The target was a YozE SAM-like domain-containing protein from Aerococcus christensenii, or possibly one domain of it: MVLRPFYQYVQKYRNPSAQHPTAVEELAELIYLDGDFPKSSTEFHQLSDYIELNSRYSHFVGTFDDVWKAYLNND

The starting design was a minibinder of 85 residues: SNLSDEELKERVLREAIEELKEEGKTIPLEVAIKLYELAKKALEEGWSNQEALAEIKKIVKQHPGLKKRTAARFFRISKDLIAEN

Backbone model:
Amino acid sequence: MVLRPFYQYVQKYRNPSAQHPTAVEELAELIYLDGDFPKSSTEFHQLSDYIELNSRYSHFVGTFDDVWKAYLNND
Amino acid sequence: SNLSDEELKERVLREAIEELKEEGKTIPLEVAIKLYELAKKALEEGWSNQEALAEIKKIVKQHPGLKKRTAARFFRISKDLIAEN
């Protein structure tokens, strides 16, 4: 019933010791380190707007979309 | 450095439109110009992303068929290209 915030969900993909992190692992680490990320959000449009406008995520838009699909299926 | 303001604008518009097209998205030239000018103003005035989003939404509302995500991406691409030059 209660949907976890996306910020909380994505933490499971963090692998800070990876020598060759996947795109998902890189995205998760960027989100973790981003102090301005909307940590309570469960809303695609809020998060997608944030991702699109923030240059640090410019190479991860497709990755974000893929992780969002997983969030909807597994949360 | 050696480009006039108009030459830089034309270069940024061309490169941003092409980058968006490579991602399978298109944008009318009139809208691209508006978003370019908005991106330039955002850099000059030090806008937050919330301030930028508010102005982007106004442009989206004026142009049926333009998706907010496409406009936001073009804005960001333009802003990055302006900052690089």
């Amino acid at each position: 019933m209660v949907l976890r915030p996306f910020y909380q969900y994505v933490q499971k993909y963090r692998n800070p010791s990876a020598q060759h992190p996947t795109a998902v692992e890189e995205l998760a680490e960027l989100i973790y380190l981003d102090g301005d990320f909307p940590k309570s959000s469960t809303e695609f449009h809020q998060l997608s707007d944030y991702i699109e406008l923030n240059s640090r995520y410019s190479h991860f838009v497709g990755t974000f979309d893929d992780v969002w699909k997983a969030y909807l299926n597994n949360d | 450095s050696n480009l006039s303001d108009e030459e830089l604008k034309e270069r940024v518009l061309r490169e941003a439109i092409e980058e968006l097209k490579e991602e399978g998205k298109t944008i009318p030239l009139e809208v691209a110009i508006k978003l370019y000018e908005l991106a330039k103003k955002a850099l000059e005035e030090g806008w937050s992303n919330q301030e930028a989003l508010a102005e982007i939404k106004k442009i989206v509302k004026q142009h049926p068929g333009l998706k907010k995500r496409t406009a936001a991406r073009f804005f960001r691409i333009s802003k990055d290209l302006i900052a690089e030059n």

The site was a largely helical surface of the target, where the acidic Asp49, Glu52 and Asp65 lay near the hydrophobic Leu53 and the small, polar Ser48, Ser55 and Ser58. All structures and binding effects described here were predicted by computation, and none was measured.

The binder met this surface mainly with its fourth helix. There Lys68, Arg69 and Arg73 formed salt bridges to the acids, Ala72, Phe75 and Arg76 rested against target Leu53, and Asp80 reached target Ser55. Asn49 and the binder's own Leu53 added contacts from the third helix. Every swap was made in the binder, and each trial was built on and compared with the working design, meaning the best one so far.

## Trial 1: Position 53

With asparagine in place of the binder's Leu53, the target was predicted to be bound less well than by the starting design. Like the leucine, the asparagine lay against target Asp49 and Leu53, and binder Arg69 even gained a hydrogen bond to target Ser48. A polar amide was probably a poorer neighbour for the target's leucine than another hydrocarbon side chain. The swap was dropped.

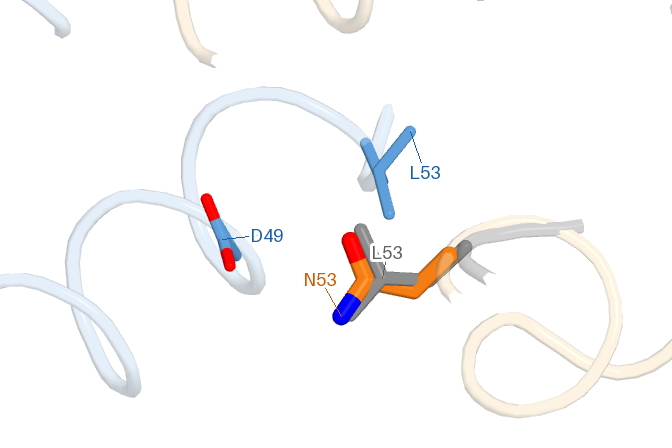
Asparagine (orange) in place of binder Leu53 (gray), with target Asp49 and Leu53 in blue. In every panel, a dashed line is a polar contact in that particular model; the discussion ignores those that don't recur across predictions.

## Trial 2: Positions 12, 25 and 62

The binder with alanine in place of Val12, isoleucine in place of Lys25 and glutamate in place of Gln62 was predicted to outbind the starting design. These positions, in the first helix, a loop and the third helix respectively, had no lasting contact with the target before or after. Binder Arg69 gained the hydrogen bond to target Ser48, but that had also appeared in the poorer variant of trial 1, so the contacts did not explain the gain. This became the working design, with all three swaps carried forward.

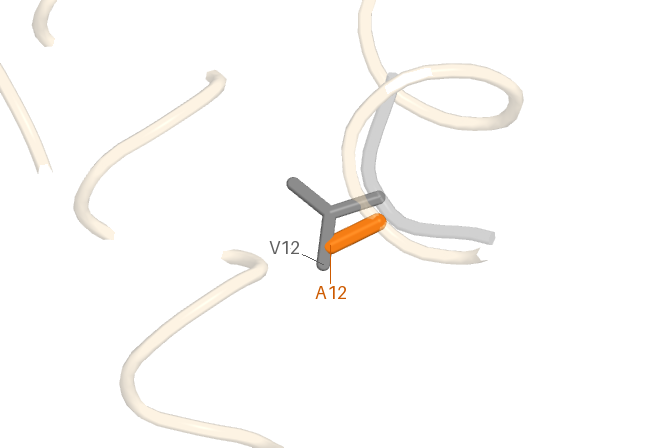
Alanine in place of binder Val12, with no target residue near enough to be shown.

## Trial 3: Position 69

Methionine in place of Arg69 was expected to weaken the complex greatly. The arginine had formed salt bridges with target Glu52 and Asp65, leaned on Glu52 and donated a hydrogen bond to target Ser48. Methionine is long and flexible but has neither a charge nor a donor group, which may be why the variant could not be placed reliably on the target. Arginine stayed.

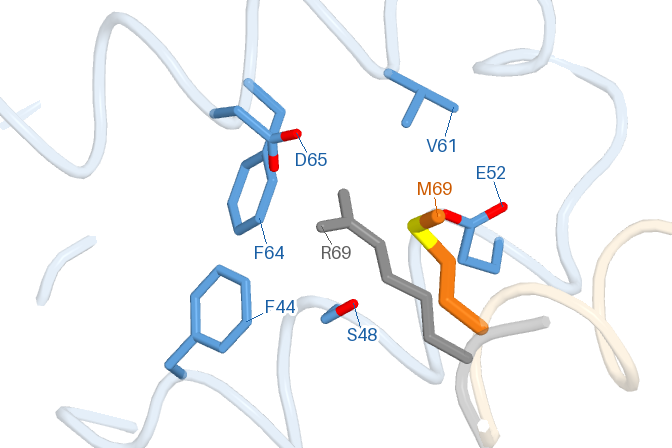
Methionine in place of binder Arg69, near target Ser48, Glu52 and Asp65.

## Trial 4: Positions 68, 75 and 80

After tyrosine was put in place of Lys68, aspartate in place of Phe75 and phenylalanine in place of Asp80, predicted binding was far worse than the working design's. The original residues had supplied a salt bridge to target Asp49, hydrophobic cover for target Leu53 and a hydrogen bond to target Ser55. Each replacement lacked the matching chemistry, but no dependable model of the complex emerged, and no one swap could be blamed. All were discarded.

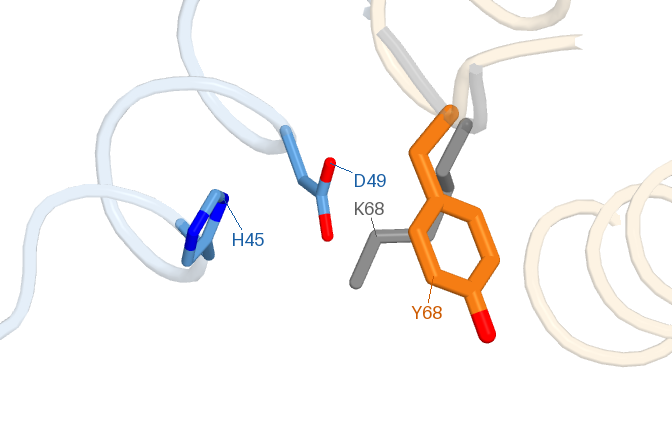
Tyrosine in place of binder Lys68, beside target His45 and Asp49.

## Trial 5: Positions 53, 75 and 76

The binder with methionine in place of Leu53, leucine in place of Phe75 and lysine in place of Arg76 fell far short of the working design in predicted binding and was set aside. All the original residues had touched target Leu53. Arg76 had also met target Ser55 and Ser58 and hydrogen-bonded to the backbone of Glu52. The swaps preserved hydrophobicity and charge, yet left the binder's placement uncertain, suggesting that shape and reach also mattered.

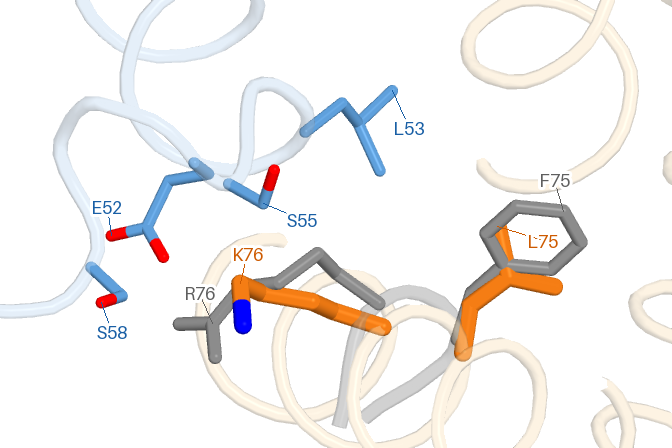
Lysine in place of binder Arg76 and leucine in place of Phe75, with target Glu52, Leu53, Ser55 and Ser58.

## Trial 6: Position 69

Leucine in place of Arg69 was expected to make the complex much weaker, and was not kept. No clear bound arrangement was found. Like methionine, leucine offers only a nonpolar surface to target Ser48, Glu52 and Asp65. Although the target's hydrophobic Phe44, Val61 and Phe64 lay nearby, they apparently could not make up for the lost polar interactions.

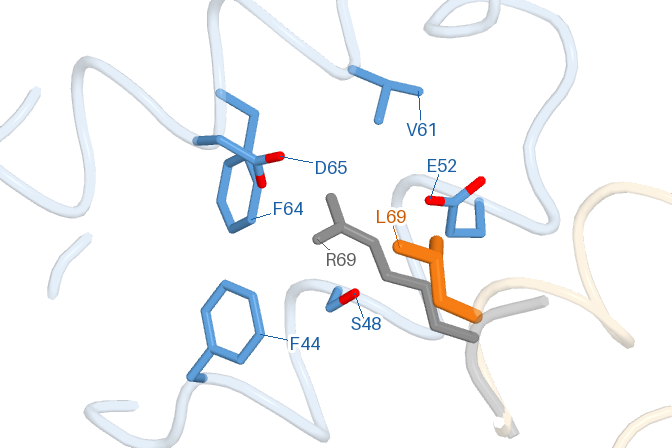
Leucine in place of binder Arg69, with target Phe44, Ser48, Glu52, Val61, Phe64 and Asp65.

## Trial 7: Positions 49, 73 and 75

With phenylalanine in place of Asn49, histidine in place of Arg73 and leucine in place of Phe75, the target was predicted to be held far more weakly. Binder Asn49 and Phe75 had touched target Leu53, while Arg73 had paired with target Glu52. Histidine, shorter and mostly uncharged at neutral pH, would probably lose that salt bridge, though the new contacts were unresolved and the other swaps may have contributed. The working design stood.

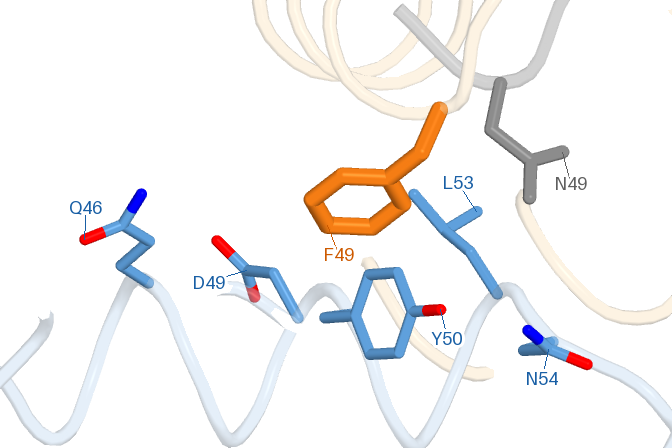
Phenylalanine in place of binder Asn49, near target Asp49, Tyr50 and Leu53.

## Trial 8: Positions 49, 53 and 76

The binder with tyrosine in place of Asn49, histidine in place of Leu53 and threonine in place of Arg76 was computed to underperform the working design by a wide margin. Every swap altered a neighbour of target Leu53, and threonine was probably too short to reach the target backbone and serines as arginine had. Without a trustworthy structure or single swaps to compare, the causes remained entangled. None was retained.

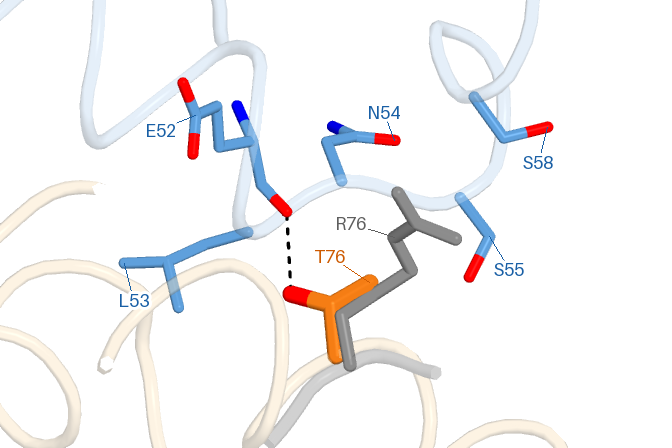
Threonine in place of binder Arg76, with target Glu52, Leu53, Ser55 and Ser58.

## Trial 9: Position 69

Aspartate in place of Arg69 was expected to destabilize the complex severely, and was rejected. A short, negative side chain replaced the positive one that had bridged target Glu52 and Asp65, and no convincing binding mode remained. Repulsion was plausible, but since neutral replacements had also fared very badly, losing the arginine's interactions was probably enough.

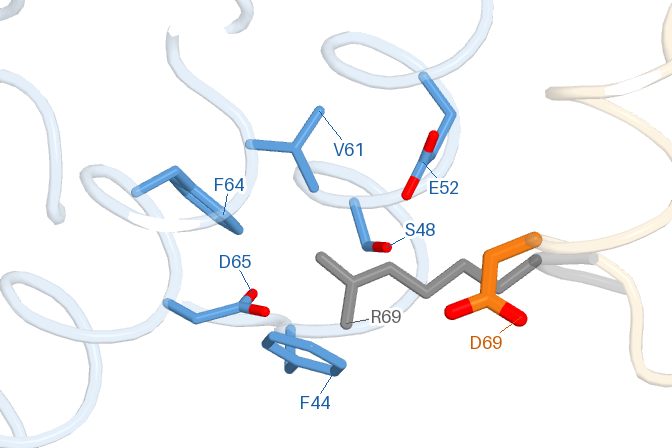
Aspartate in place of binder Arg69, near target Ser48, Glu52 and Asp65.

## Trial 10: Positions 53, 69 and 80

Once methionine stood in place of the binder's Leu53, leucine in place of Arg69 and leucine in place of Asp80, modelled binding was far worse than the working design's. The variant had no well-defined position on the target and lacked polar groups that had engaged target Ser48, Glu52, Ser55 and Asp65. Leucine at 69 had been very damaging alone, so the trial revealed little about the other swaps. All were dropped.

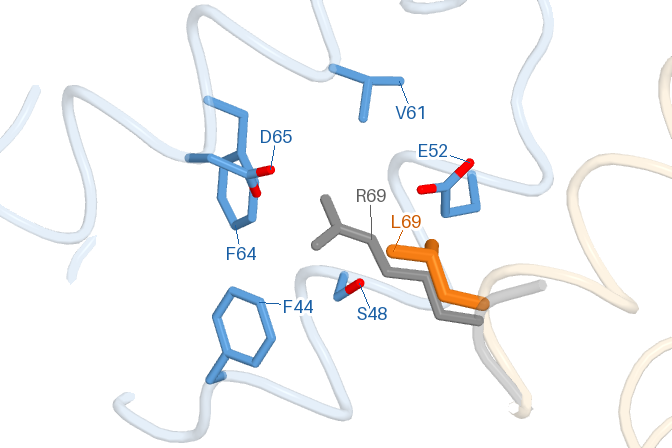
Leucine in place of binder Arg69, shown with target Ser48, Glu52 and Asp65.

## Trial 11: Positions 49, 69 and 76

The binder with aspartate in place of Asn49, leucine in place of Arg69 and alanine in place of Arg76 was predicted to bind far less well than the working design, which was retained. The swaps removed arginines that had held target Glu52 by its side chain and backbone, and put an acid where asparagine had touched target Leu53. The bound geometry was uncertain, but a more negative face would probably suit this acidic site poorly.

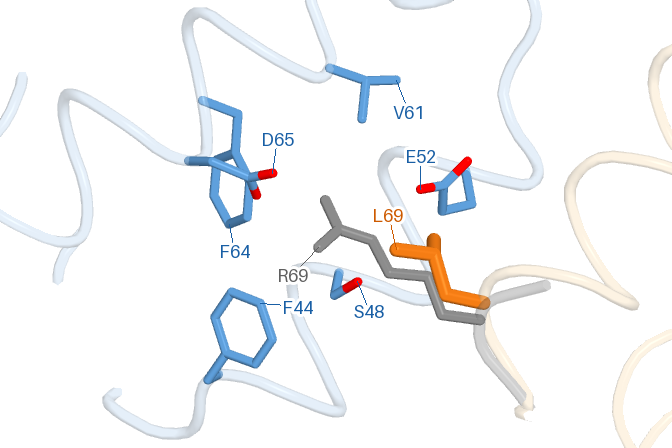
Leucine in place of binder Arg69, with target residues including Glu52 and Asp65.

## Trial 12: Position 80

Lysine in place of Asp80 was expected to weaken the complex sharply, so aspartate stayed. Its carboxylate had formed a hydrogen bond with target Ser55, whereas lysine is longer, oppositely charged and unable to accept such a bond. Lysine might also have repelled binder Arg76, one helical turn away. The modelled complex was too uncertain to distinguish these explanations.

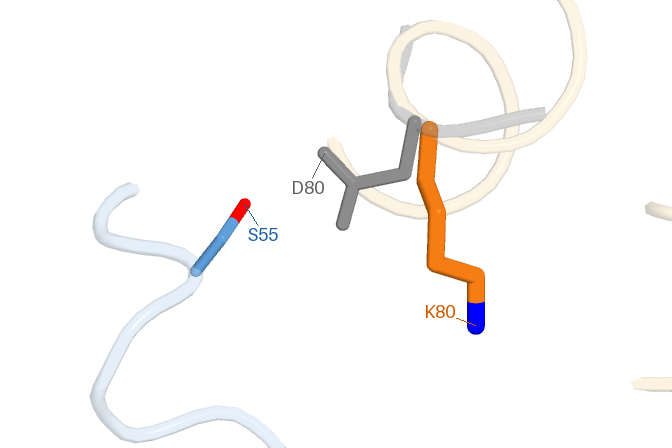
Lysine in place of binder Asp80, beside target Ser55.

## Trial 13: Positions 72, 76 and 80

With isoleucine in place of Ala72, glutamine in place of Arg76 and tyrosine in place of Asp80, the target was predicted to be bound much less well. These positions, on successive turns of the fourth helix, had covered the target from Glu52 and Leu53 to Ser55 and Ser58. Glutamine removed a charge, tyrosine replaced a compact acceptor with a bulky ring, and beta-branched isoleucine suits helices less than alanine does. Any of these could explain why no reliable fit emerged, and none was kept.

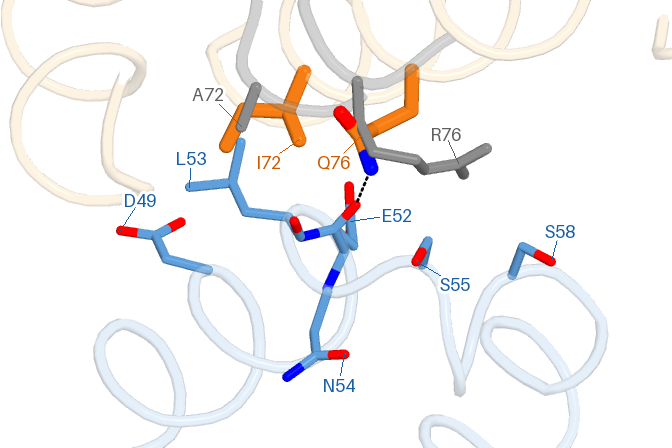
Glutamine in place of binder Arg76 and isoleucine in place of Ala72, near target Asp49, Glu52, Leu53 and Ser55.

## Trial 14: Positions 56, 68 and 69

The binder with valine in place of Ile56, glutamate in place of Lys68 and glutamate in place of Arg69 trailed far behind the working design in predicted binding and was discarded. Ile56, in the third helix, had only grazed target Leu53. The charge reversals were the likelier cause, since they replaced the partners of target Asp49, Glu52 and Asp65 with acids, though the new contacts could not be established.

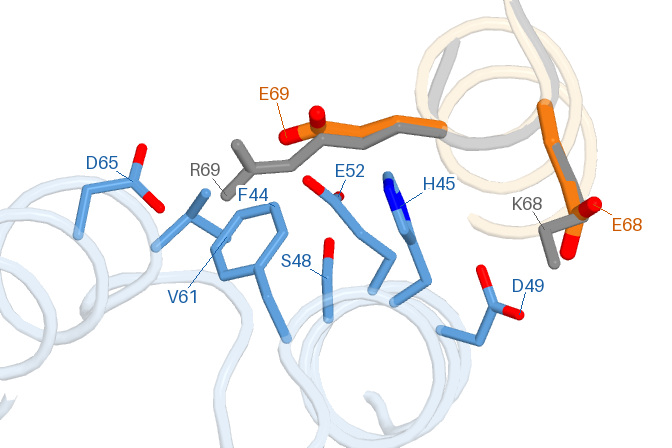
Glutamates in place of binder Lys68 and Arg69, near target Asp49, Glu52 and Asp65.

## Trial 15: Position 72

Leucine in place of Ala72 was expected to strengthen the complex. Alanine's methyl group had reached only target Leu53, whereas leucine also nestled against target Asp49 and Glu52. The larger side chain probably filled spare room between the target's leucine and the carbon stems of those acids. Binder Arg76 lost its hydrogen bond to the backbone of target Glu52, apparently an affordable cost, while the salt bridges survived. The swap joined the working design.

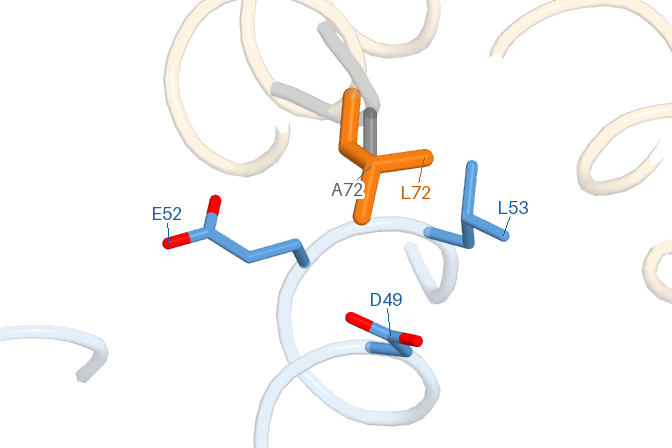
Leucine in place of binder Ala72, with target Asp49, Glu52 and Leu53.

## Trial 16: Positions 53, 69 and 73

After lysine was put in place of the binder's Leu53, asparagine in place of Arg69 and lysine in place of Arg73, predicted binding was far worse than the new working design's. Binder Leu53 by now only brushed target Asp49 and Leu53, but both arginines had still paired with target Glu52. The variant gave no credible complex. Earlier trials made the loss of Arg69 the leading suspect, without clearing either lysine, and the swaps were dropped.

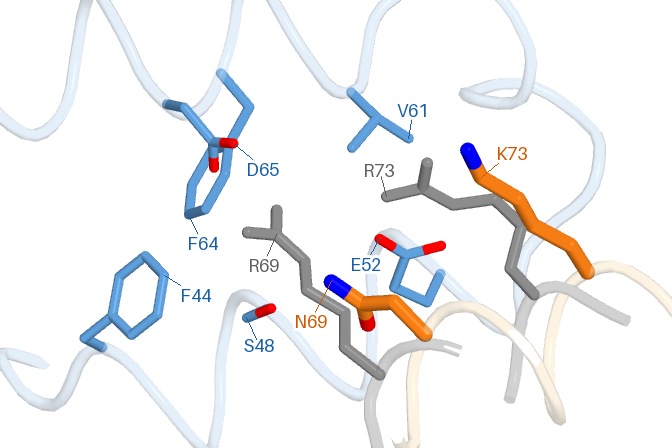
Asparagine in place of binder Arg69 and lysine in place of Arg73, near target Ser48, Glu52 and Asp65.

## Trial 17: Positions 49, 68 and 72

The binder with arginine in place of Asn49, tyrosine in place of Lys68 and phenylalanine in place of Leu72 was computed to bind much more weakly than the working design. Tyrosine could not keep the salt bridge to target Asp49, and the bulkier residues at binder positions 49 and 72 may have crowded target Leu53. With the binder's placement in doubt, crowding remained a conjecture. The swaps were not adopted.

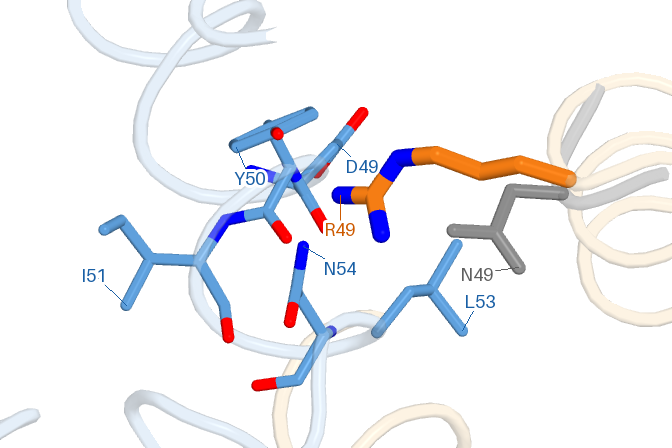
Arginine in place of binder Asn49, near target Asp49, Tyr50, Leu53 and Asn54.

## What the target wants from a binder

The best design overall had alanine in place of Val12, isoleucine in place of Lys25, glutamate in place of Gln62 and leucine in place of Ala72, and was predicted to bind far better than the starting design.

Its sequence was: SNLSDEELKERALREAIEELKEEGITIPLEVAIKLYELAKKALEEGWSNQEALAEIKKIVKEHPGLKKRTALRFFRISKDLIAEN

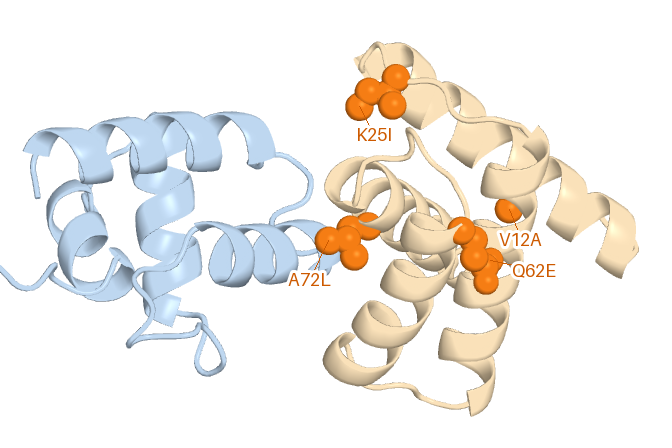
The whole final complex, with the target in pale blue, the binder in pale orange and side chains that differ from the start as orange spheres.

The predictions favored a fourth helix presenting long, positive side chains to the target's acids. The clearest case was binder Arg69, which engaged target Ser48, Glu52 and Asp65 and could not be replaced by methionine, leucine or aspartate. Binder Lys68 and Arg73 paired with target Asp49 and Glu52 respectively, though they were only changed alongside other residues.

They also favored close packing around target Leu53, with leucine preferred to alanine at binder position 72 and to asparagine at 53. Binder Asn49, Phe75 and Arg76 completed that cover, although their individual contributions were not isolated. Beside target Ser55, the binder's short hydrogen-bond acceptor Asp80 was strongly preferred to lysine, so positive charge was not welcome everywhere.

On this evidence, the things to avoid were neutral or acidic residues at binder position 69, a charge reversal at 80, and changing several interface residues at once, even conservatively. The predicted gain at the interface came from enlarging a small hydrophobic side chain while keeping the salt bridges around it.